# A helical minibinder against a Bifidobacterium phosphatase domain

We start with a 76-residue minibinder that lays its second and third helices, and the loop between them, against a phosphotyrosine protein phosphatase I domain-containing protein from Bifidobacterium.

The target sequence, possibly just one domain: MKVVFVCTGNVCRSPMGELLLPHYMPDLEADSAGTRGLDAHEIAPNSAKLLAAHGIDAKQFRSKRITPQLANSSGLILCFEHEQRKEIAVIAPTAACRTFLINDFANMCAYCKEQGYMDGDTREERLESVIDNASMIRPMIPDTANIEDPMGKDYAVYERSYQEICKALQTIADTTTR

The starting binder: SEEARRFRRALEELFRRYGAVPAGRRLILRVARNFKRHPERYEGKTEEVLEAMRQYLRRTARKARRAAGLPDDDDD

Predicted starting complex, target first:
């Protein structure tokens, strides 16, 4: 399964999701893109610093825009703001059913695990069962707030966004483990 | 609203069909309770919710039949 992280510029938040994913769920393929911004830009220096402090090299990362082709080929799309989810639904309507805020999806995984709505023998199968049950689960779980865009802000904002992403990835990994 | 009335009727029908299976009964009652508490969360989504529920309920009914040693139902 390919998991695509989508933020606005693909330089601050979604690169952290992409580059962190292998350390939480190495059996999944990671990618990232932005709803806006320019192609081929380097990761934000503060995001690279946070990743490097945890042994992750971001030197080869280059930004890109989300396309219908990338969205439609993805098994799961994780974004950081409600507006990003809405933009993906316009660009790639068939991907809307597998597009979620990362914290909403983490809460859905936890809810499905707790309530017995999670099926499958592999992580991919369990993630697919959460996606398949999403329409009936989503109204049972309160919406989460956006993960703040750290662009143009202090390192502390980058650090909070990084920690929120790590926590969400840990929850998804723990709840979808055998 | 008309959507709300249709949704309640559909939940009642699901309960009649799947309510004998404990997992099915729990889901249907939980959805009914959540709809009463938070009807705004279902606006414009009730058909998607019902379709996801039908798929889940069909799977759980098949599992319950197999666990009881019964053959699969062709009409699930």
């Amino acid at each position: 399964m390919k998991v695509v992280f989508v933020c606005t510029g693909n330089v601050c938040r979604s690169p952290m999701g992409e580059l962190l994913l292998p350390h939480y769920m190495p059996d999944l393929e990671a990618d990232s893109a932005g709803t806006r911004g320019l192609d081929a830009h380097e990761i934000a220096p503060n995001s690279a610093k946070l990743l490097a402090a945890h042994g992750i090299d971001a030197k080869q990362f280059r930004s890109k825009r989300i396309t219908p082709q990338l969205a439609n080929s993805s098994g799961l799309i994780l974004c950081f703001e409600h507006e990003q989810r809405k933009e993906i639904a316009v660009i790639a309507p068939t991907a809307a059913c597998r597009t979620f805020l990362i914290n909403d999806f983490a809460n859905m995984c936890a809810y499905c695990k707790e309530q017995g709505y999670m099926d499958g023998d592999t992580r991919e199968e369990r993630l697919e069962s959460v996606i398949d049950n999403a329409s009936m689960i989503r109204p049972m779980i309160p919406d989460t707030a956006n993960i703040e865009d750290p662009m143009g802000k202090d390192y502390a904002v980058y650090e909070r966004s990084y920690q929120e992403i790590c926590k969400a990835l840990q929850t998804i990994a723990d709840t979808t483990t055998r | 609203s008309e959507e709300a009335r249709r949704f309640r009727r559909a939940l009642e029908e699901l309960f009649r069909r799947y309510g004998a299976v404990p997992a099915g009964r729990r889901l249907i009652l939980r959805v009914a309770r959540n709809f009463k508490r938070h009807p705004e969360r279902y606006e414009g989504k009730t058909e998607e919710v019902l379709e996801a529920m039908r798929q889940y309920l069909r799977r759980t009914a098949r599992k319950a039949r197999r666990a009881a040693g019964l053959p699969d139902d062709d009409d699930d």

The binder's Leu27, Val31, Val49, Met53 and Tyr56 gather around a hydrophobic patch formed by the target's Tyr117, Met136 and Met140. On one side, the binder's loop covers target Pro139; on the other, its Arg59 and Lys63 pair with target Asp119.

Every structure and every shift in binding here comes from computation, with no measurement to confirm it. Each design mutates the best one so far, which we call the template.

## The hydrophobic patch and the acidic edge

We begin with L27T, R30Y and E48M. Leu27 rests on the target's Tyr117 and Met136, Arg30 hydrogen-bonds to Gln115 and Tyr117, and Glu48 grazes Ser135. The combination is predicted to diminish binding sharply. No reliable pose emerges, perhaps because hydrophobic cover and hydrogen bonds are disturbed together.

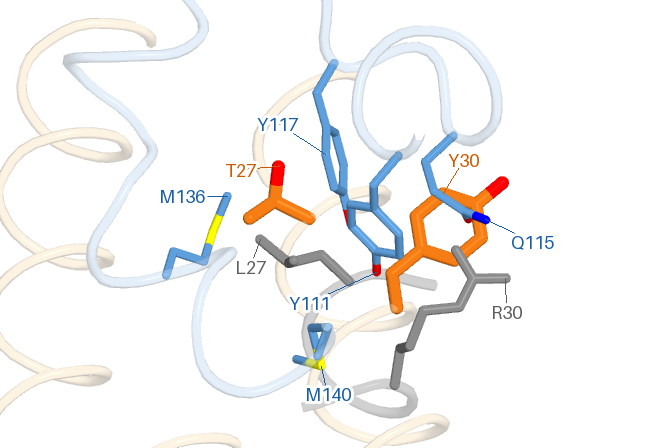
R30Y and L27T near target Gln115, Tyr117 and Met136, with old side chains gray, new ones orange and target residues blue. Throughout, dashed lines are the polar contacts of just the one model drawn; the description keeps to bonds found in a majority of the models.

Now take L27F with N34F. Leu27 is on the patch, while Asn34 touches target Met140 and hydrogen-bonds to the Pro139 backbone. Predicted binding diminishes steeply. Both rings find hydrophobic partners, but that hydrogen bond goes, as does Arg59's salt bridge to Asp119, despite new bonds elsewhere. The added bulk may shift the binder.

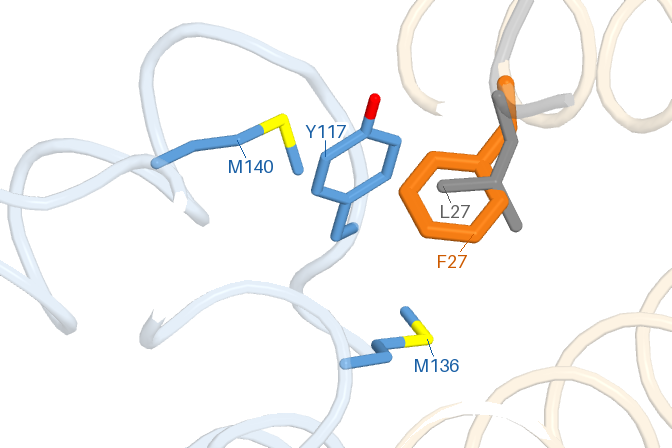
L27F beside target Tyr117, Met136 and Met140.

Next come E48R and R59K. Glu48 only brushes target Ser135, whereas Arg59 forms a salt bridge with Asp119 and a hydrogen bond with Asn133. The pair is predicted to diminish binding greatly, and the placement becomes uncertain. Lysine keeps the charge but may not bridge those partners, although E48R could also be responsible.

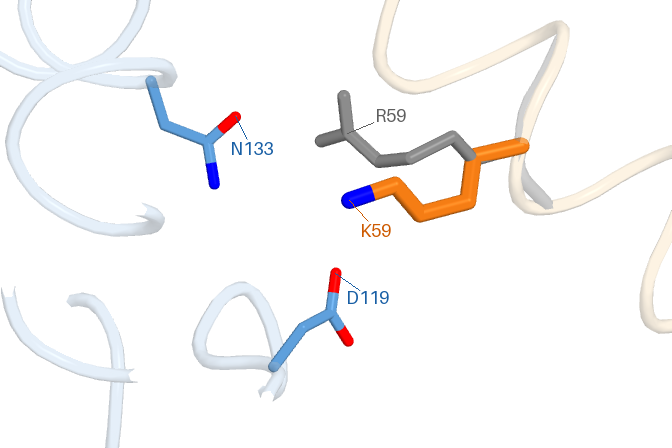
R59K by target Asp119 and Asn133, with the variant laid onto the earlier pose.

R59Q changes that same arginine, the partner of Asp119 and Asn133, by itself. This one mutation is predicted to diminish binding severely, leaving no dependable pose. Glutamine can hydrogen-bond, but it is shorter and neutral, so arginine's charge and reach probably matter.

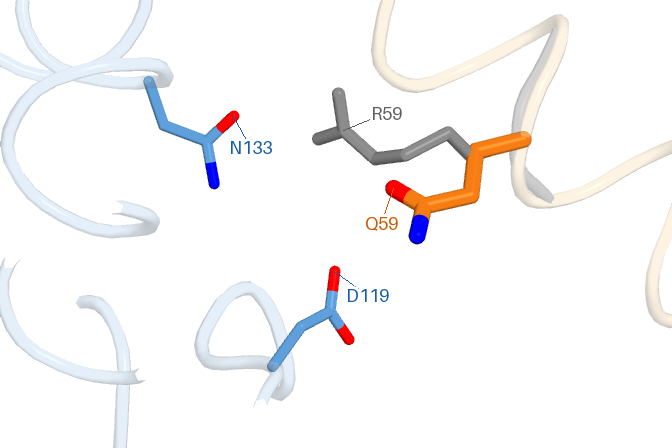
R59Q near target Asp119 and Asn133, superimposed on the earlier pose.

Consider N34D with Y56F. Asn34 bonds to the target's Pro139 backbone, and Tyr56 lies against Tyr117 and Met136. We see binding much diminished in the prediction, with no settled arrangement. Aspartate cannot donate a hydrogen bond to a backbone carbonyl, and phenylalanine lacks the hydroxyl; either could contribute.

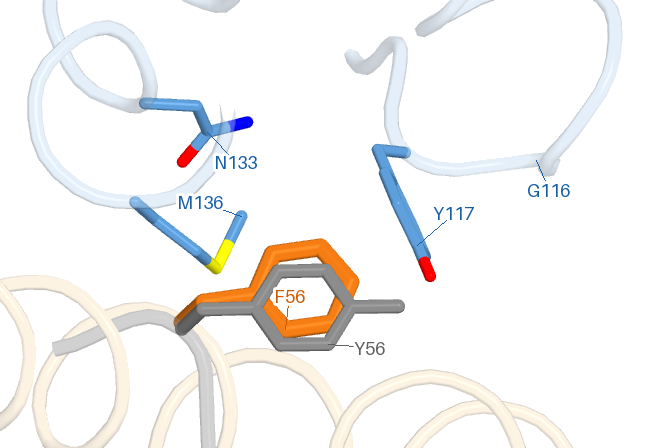
Y56F among target Tyr117, Asn133 and Met136.

With R59E, we reverse the charge on the residue that meets target Asp119 and Asn133. Binding is predicted to diminish drastically. The binder has no convincing placement, plausibly because one carboxylate now faces another. Our template is still the starting design.

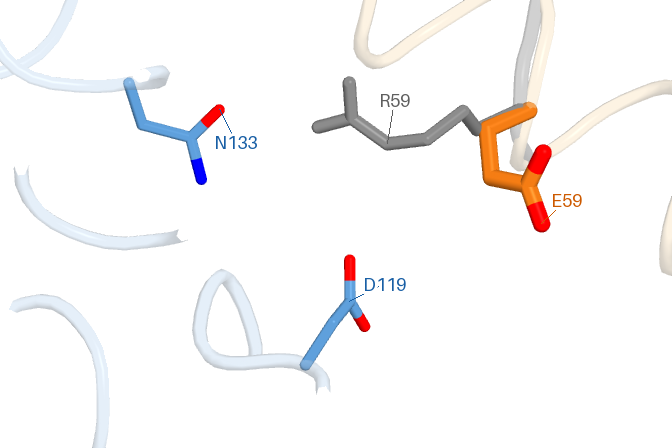
R59E facing target Asp119 and Asn133, shown in the earlier pose.

## Around target Asp132 and Pro139

K45R and Q55K alter a loop residue and a third-helix residue, neither in steady contact with the target. Together they are predicted to boost binding, and we carry both forward. Lys55 forms a salt bridge with target Asp132, and Arg45 just reaches Arg138 and Pro139, while Arg59 loses its bond to Asn133. The new charge pair is a plausible explanation, though neither mutation is tested alone.

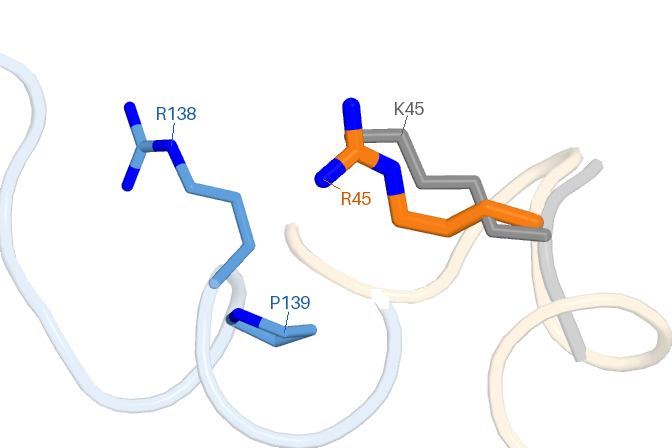
K45R next to target Arg138 and Pro139.

What about N34H? Asn34 sits against target Met140 and bonds to the Pro139 backbone. The mutation is predicted to boost binding, so it joins the template. Histidine gives up the hydrogen bond but lies against both residues. Meanwhile, Arg41 gains a bond to the target's Ile141 backbone, and Val49 reaches Pro139. A compact ring may help this region settle.

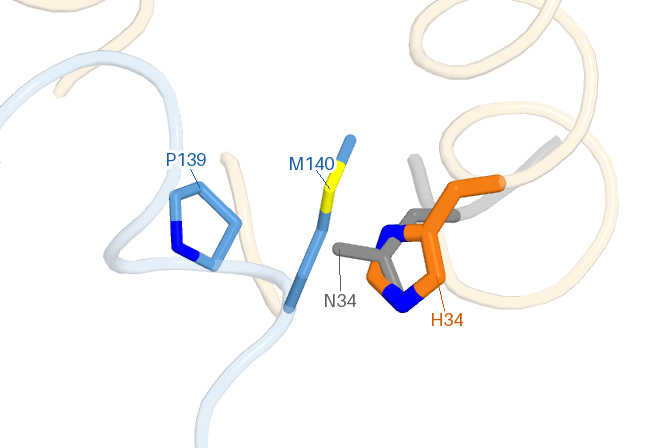
N34H alongside target Pro139 and Met140.

Our next design combines L27H, E48H and R59Q. In the template, Leu27 covers target Tyr117 and Met136, Glu48 leans on Ser135, and Arg59 pairs with Asp119 and Asp132. These mutations are predicted to diminish binding heavily. No trustworthy pose is found. R59Q, already costly alone, may be explanation enough.

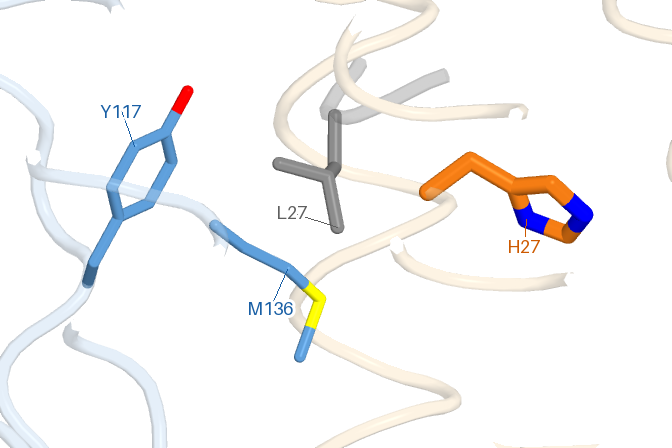
L27H near target Tyr117 and Met136.

Y42V shrinks the loop tyrosine that rests on target Pro139. The prediction is for greatly diminished binding. Valine hardly reaches the proline, and Val49 loses touch with it too. His34 gains a backbone hydrogen bond and Arg41 a salt bridge with Asp143, but these apparently cannot replace an aromatic ring against proline.

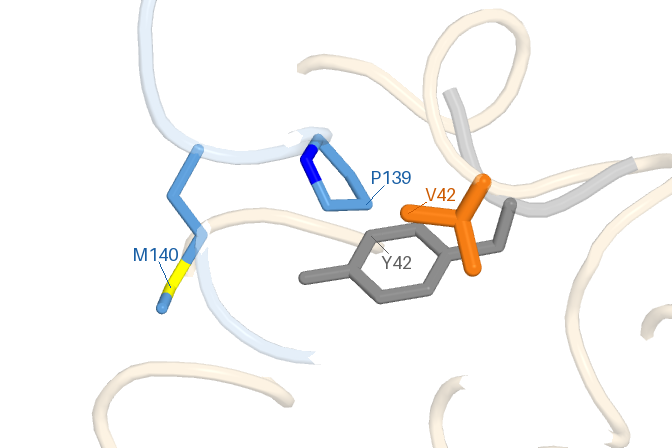
Y42V by target Pro139 and Met140.

## The Met136 helix and its neighboring loop

Here we have E48A, A52S and D74P. Glu48 touches target Ser135, Ala52 touches Ser135 and Met136, and Asp74, in the tail, has no steady partner. This design is predicted to boost binding and becomes the template. Ser52 keeps alanine's contacts and adds hydrogen bonds to the backbone of Asp132 and Met136. Ala48 only skims Ser135, and Pro74 stays clear. The small hydroxyl looks helpful, but we cannot separate the mutations.

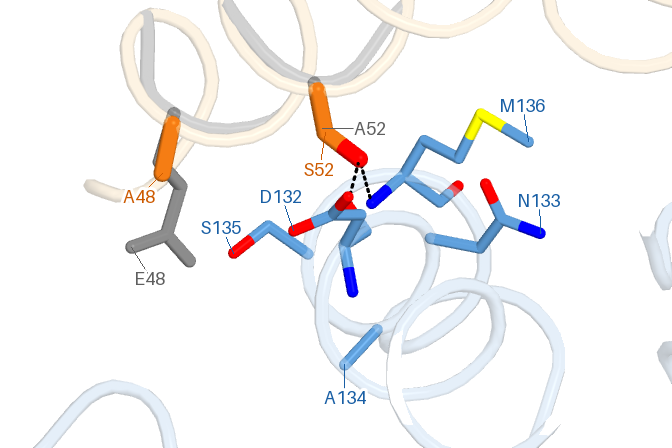
A52S and E48A along the target stretch from Asp132 to Met136.

Then come R26I, R45H and M53W. Arg26 has no lasting target contact, Arg45 lies near the similarly charged Arg138, and Met53 rests on Met136. Predicted binding diminishes markedly. Ile26 and His45 make no steady contact, and although Trp53 still meets Met136, Val49 no longer does. Tryptophan may crowd its neighbor away.

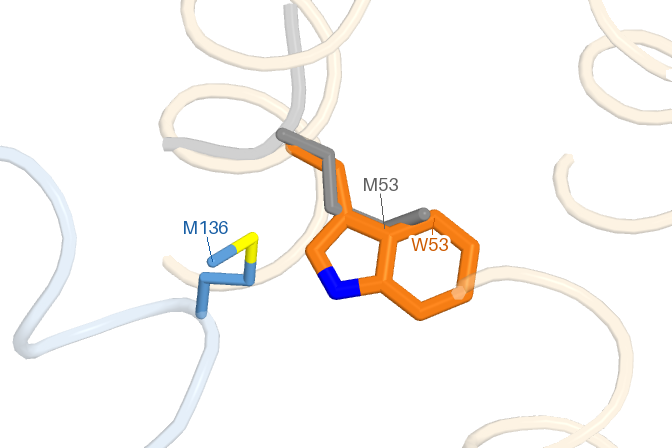
M53W against target Met136.

R41E replaces an arginine that hydrogen-bonds to the backbone of target Arg138, Pro139 and Ile141, while sitting near Arg138's positive charge. It is predicted to diminish binding dramatically, and no clear pose remains. Glutamate might seem to complement Arg138, but it cannot donate to backbone carbonyls, and those bonds probably count for more.

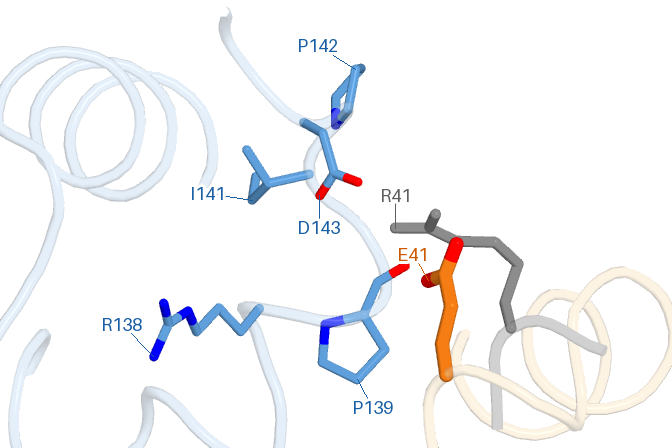
R41E beside target Arg138, Pro139, Ile141 and Asp143.

Y56M swaps the ring lying on target Tyr117 and Met136 for a flexible chain. A large drop in binding is predicted. Met56 keeps Tyr117 but trades Met136 for Asn133; Val31 picks up Met136, and Arg30 leaves Met140. Tyrosine's shape seems to fit this spot better.

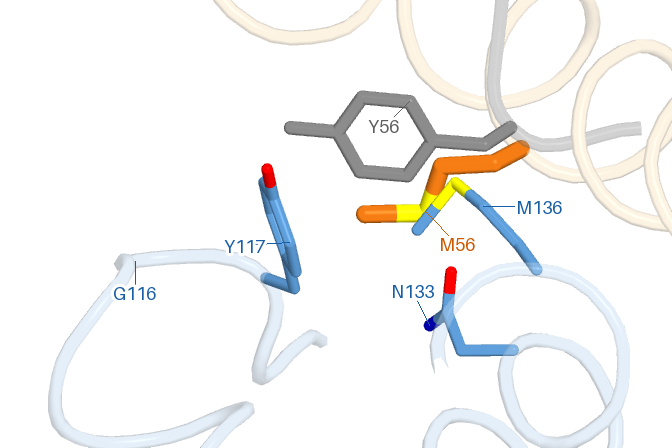
Y56M among target Tyr117, Asn133 and Met136.

We turn to R9A, R26A and V49T. Neither arginine holds a steady target contact, while Val49 nestles against Met136 and Pro139. The set is predicted to diminish binding strongly, with the pose left unresolved. Threonine puts a hydroxyl into a nonpolar contact, which may be costly, though the arginines could matter indirectly.

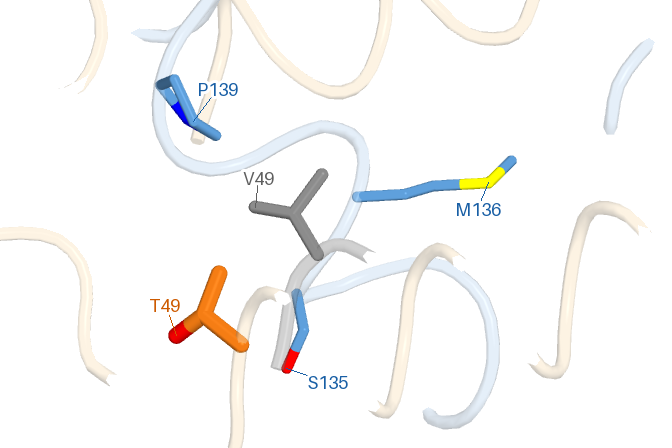
V49T near target Met136 and Pro139, with the variant overlaid on the earlier pose.

L27Q, H34M and R45W change residues that meet, respectively, target Tyr117 and Met136, Pro139 and Met140, and Arg138. Binding is predicted to diminish substantially. Trp45 lies against Arg138, but Gln27 loses Tyr117 and Met34 loses Pro139. Arg30 also lets go of Gln115 and Met140, and Val31 of Met140, suggesting that the second helix sits less snugly.

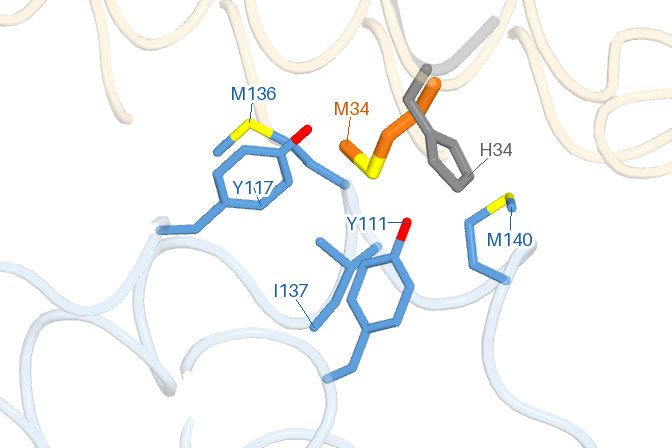
H34M near target Met136 and Met140, with the old binder laid onto the new pose.

## What this surface asks of a binder

The best design carries N34H, K45R, E48A, A52S, Q55K and D74P. Together they are predicted to boost binding greatly over the start, with a confidently modelled interface.

Its sequence: SEEARRFRRALEELFRRYGAVPAGRRLILRVARHFKRHPERYEGRTEAVLESMRKYLRRTARKARRAAGLPDDPDD

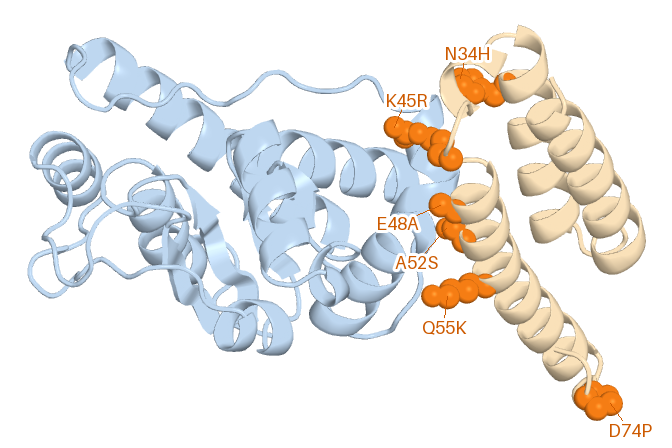
The final complex, with the target pale blue, the binder pale orange and side chains that differ from the start as orange spheres.

So what do the predictions favor? Over the target's Tyr117, Met136 and Met140, they favor keeping the binder's Leu27, Val31, Val49, Met53 and Tyr56, with Arg30 bonding to Gln115. Around target Pro139, they favor rings, His34 and Tyr42, and the backbone hydrogen bonds of Arg41. Facing target Asp119, they favor positive side chains: Arg59 above all, with Lys63 alongside.

A small hydrogen-bond donor at binder position 52 also looks useful, though it arrives with other mutations. So does Lys55, whose salt bridge to target Asp132 does not persist in the final model.

The predictions argue against acids at binder positions 41 and 59, a neutral glutamine at 59, and replacing the tyrosines at 42 and 56 with valine and methionine. More tentatively, since these mutations never come alone, they discourage polar or bulkier replacements within the hydrophobic patch.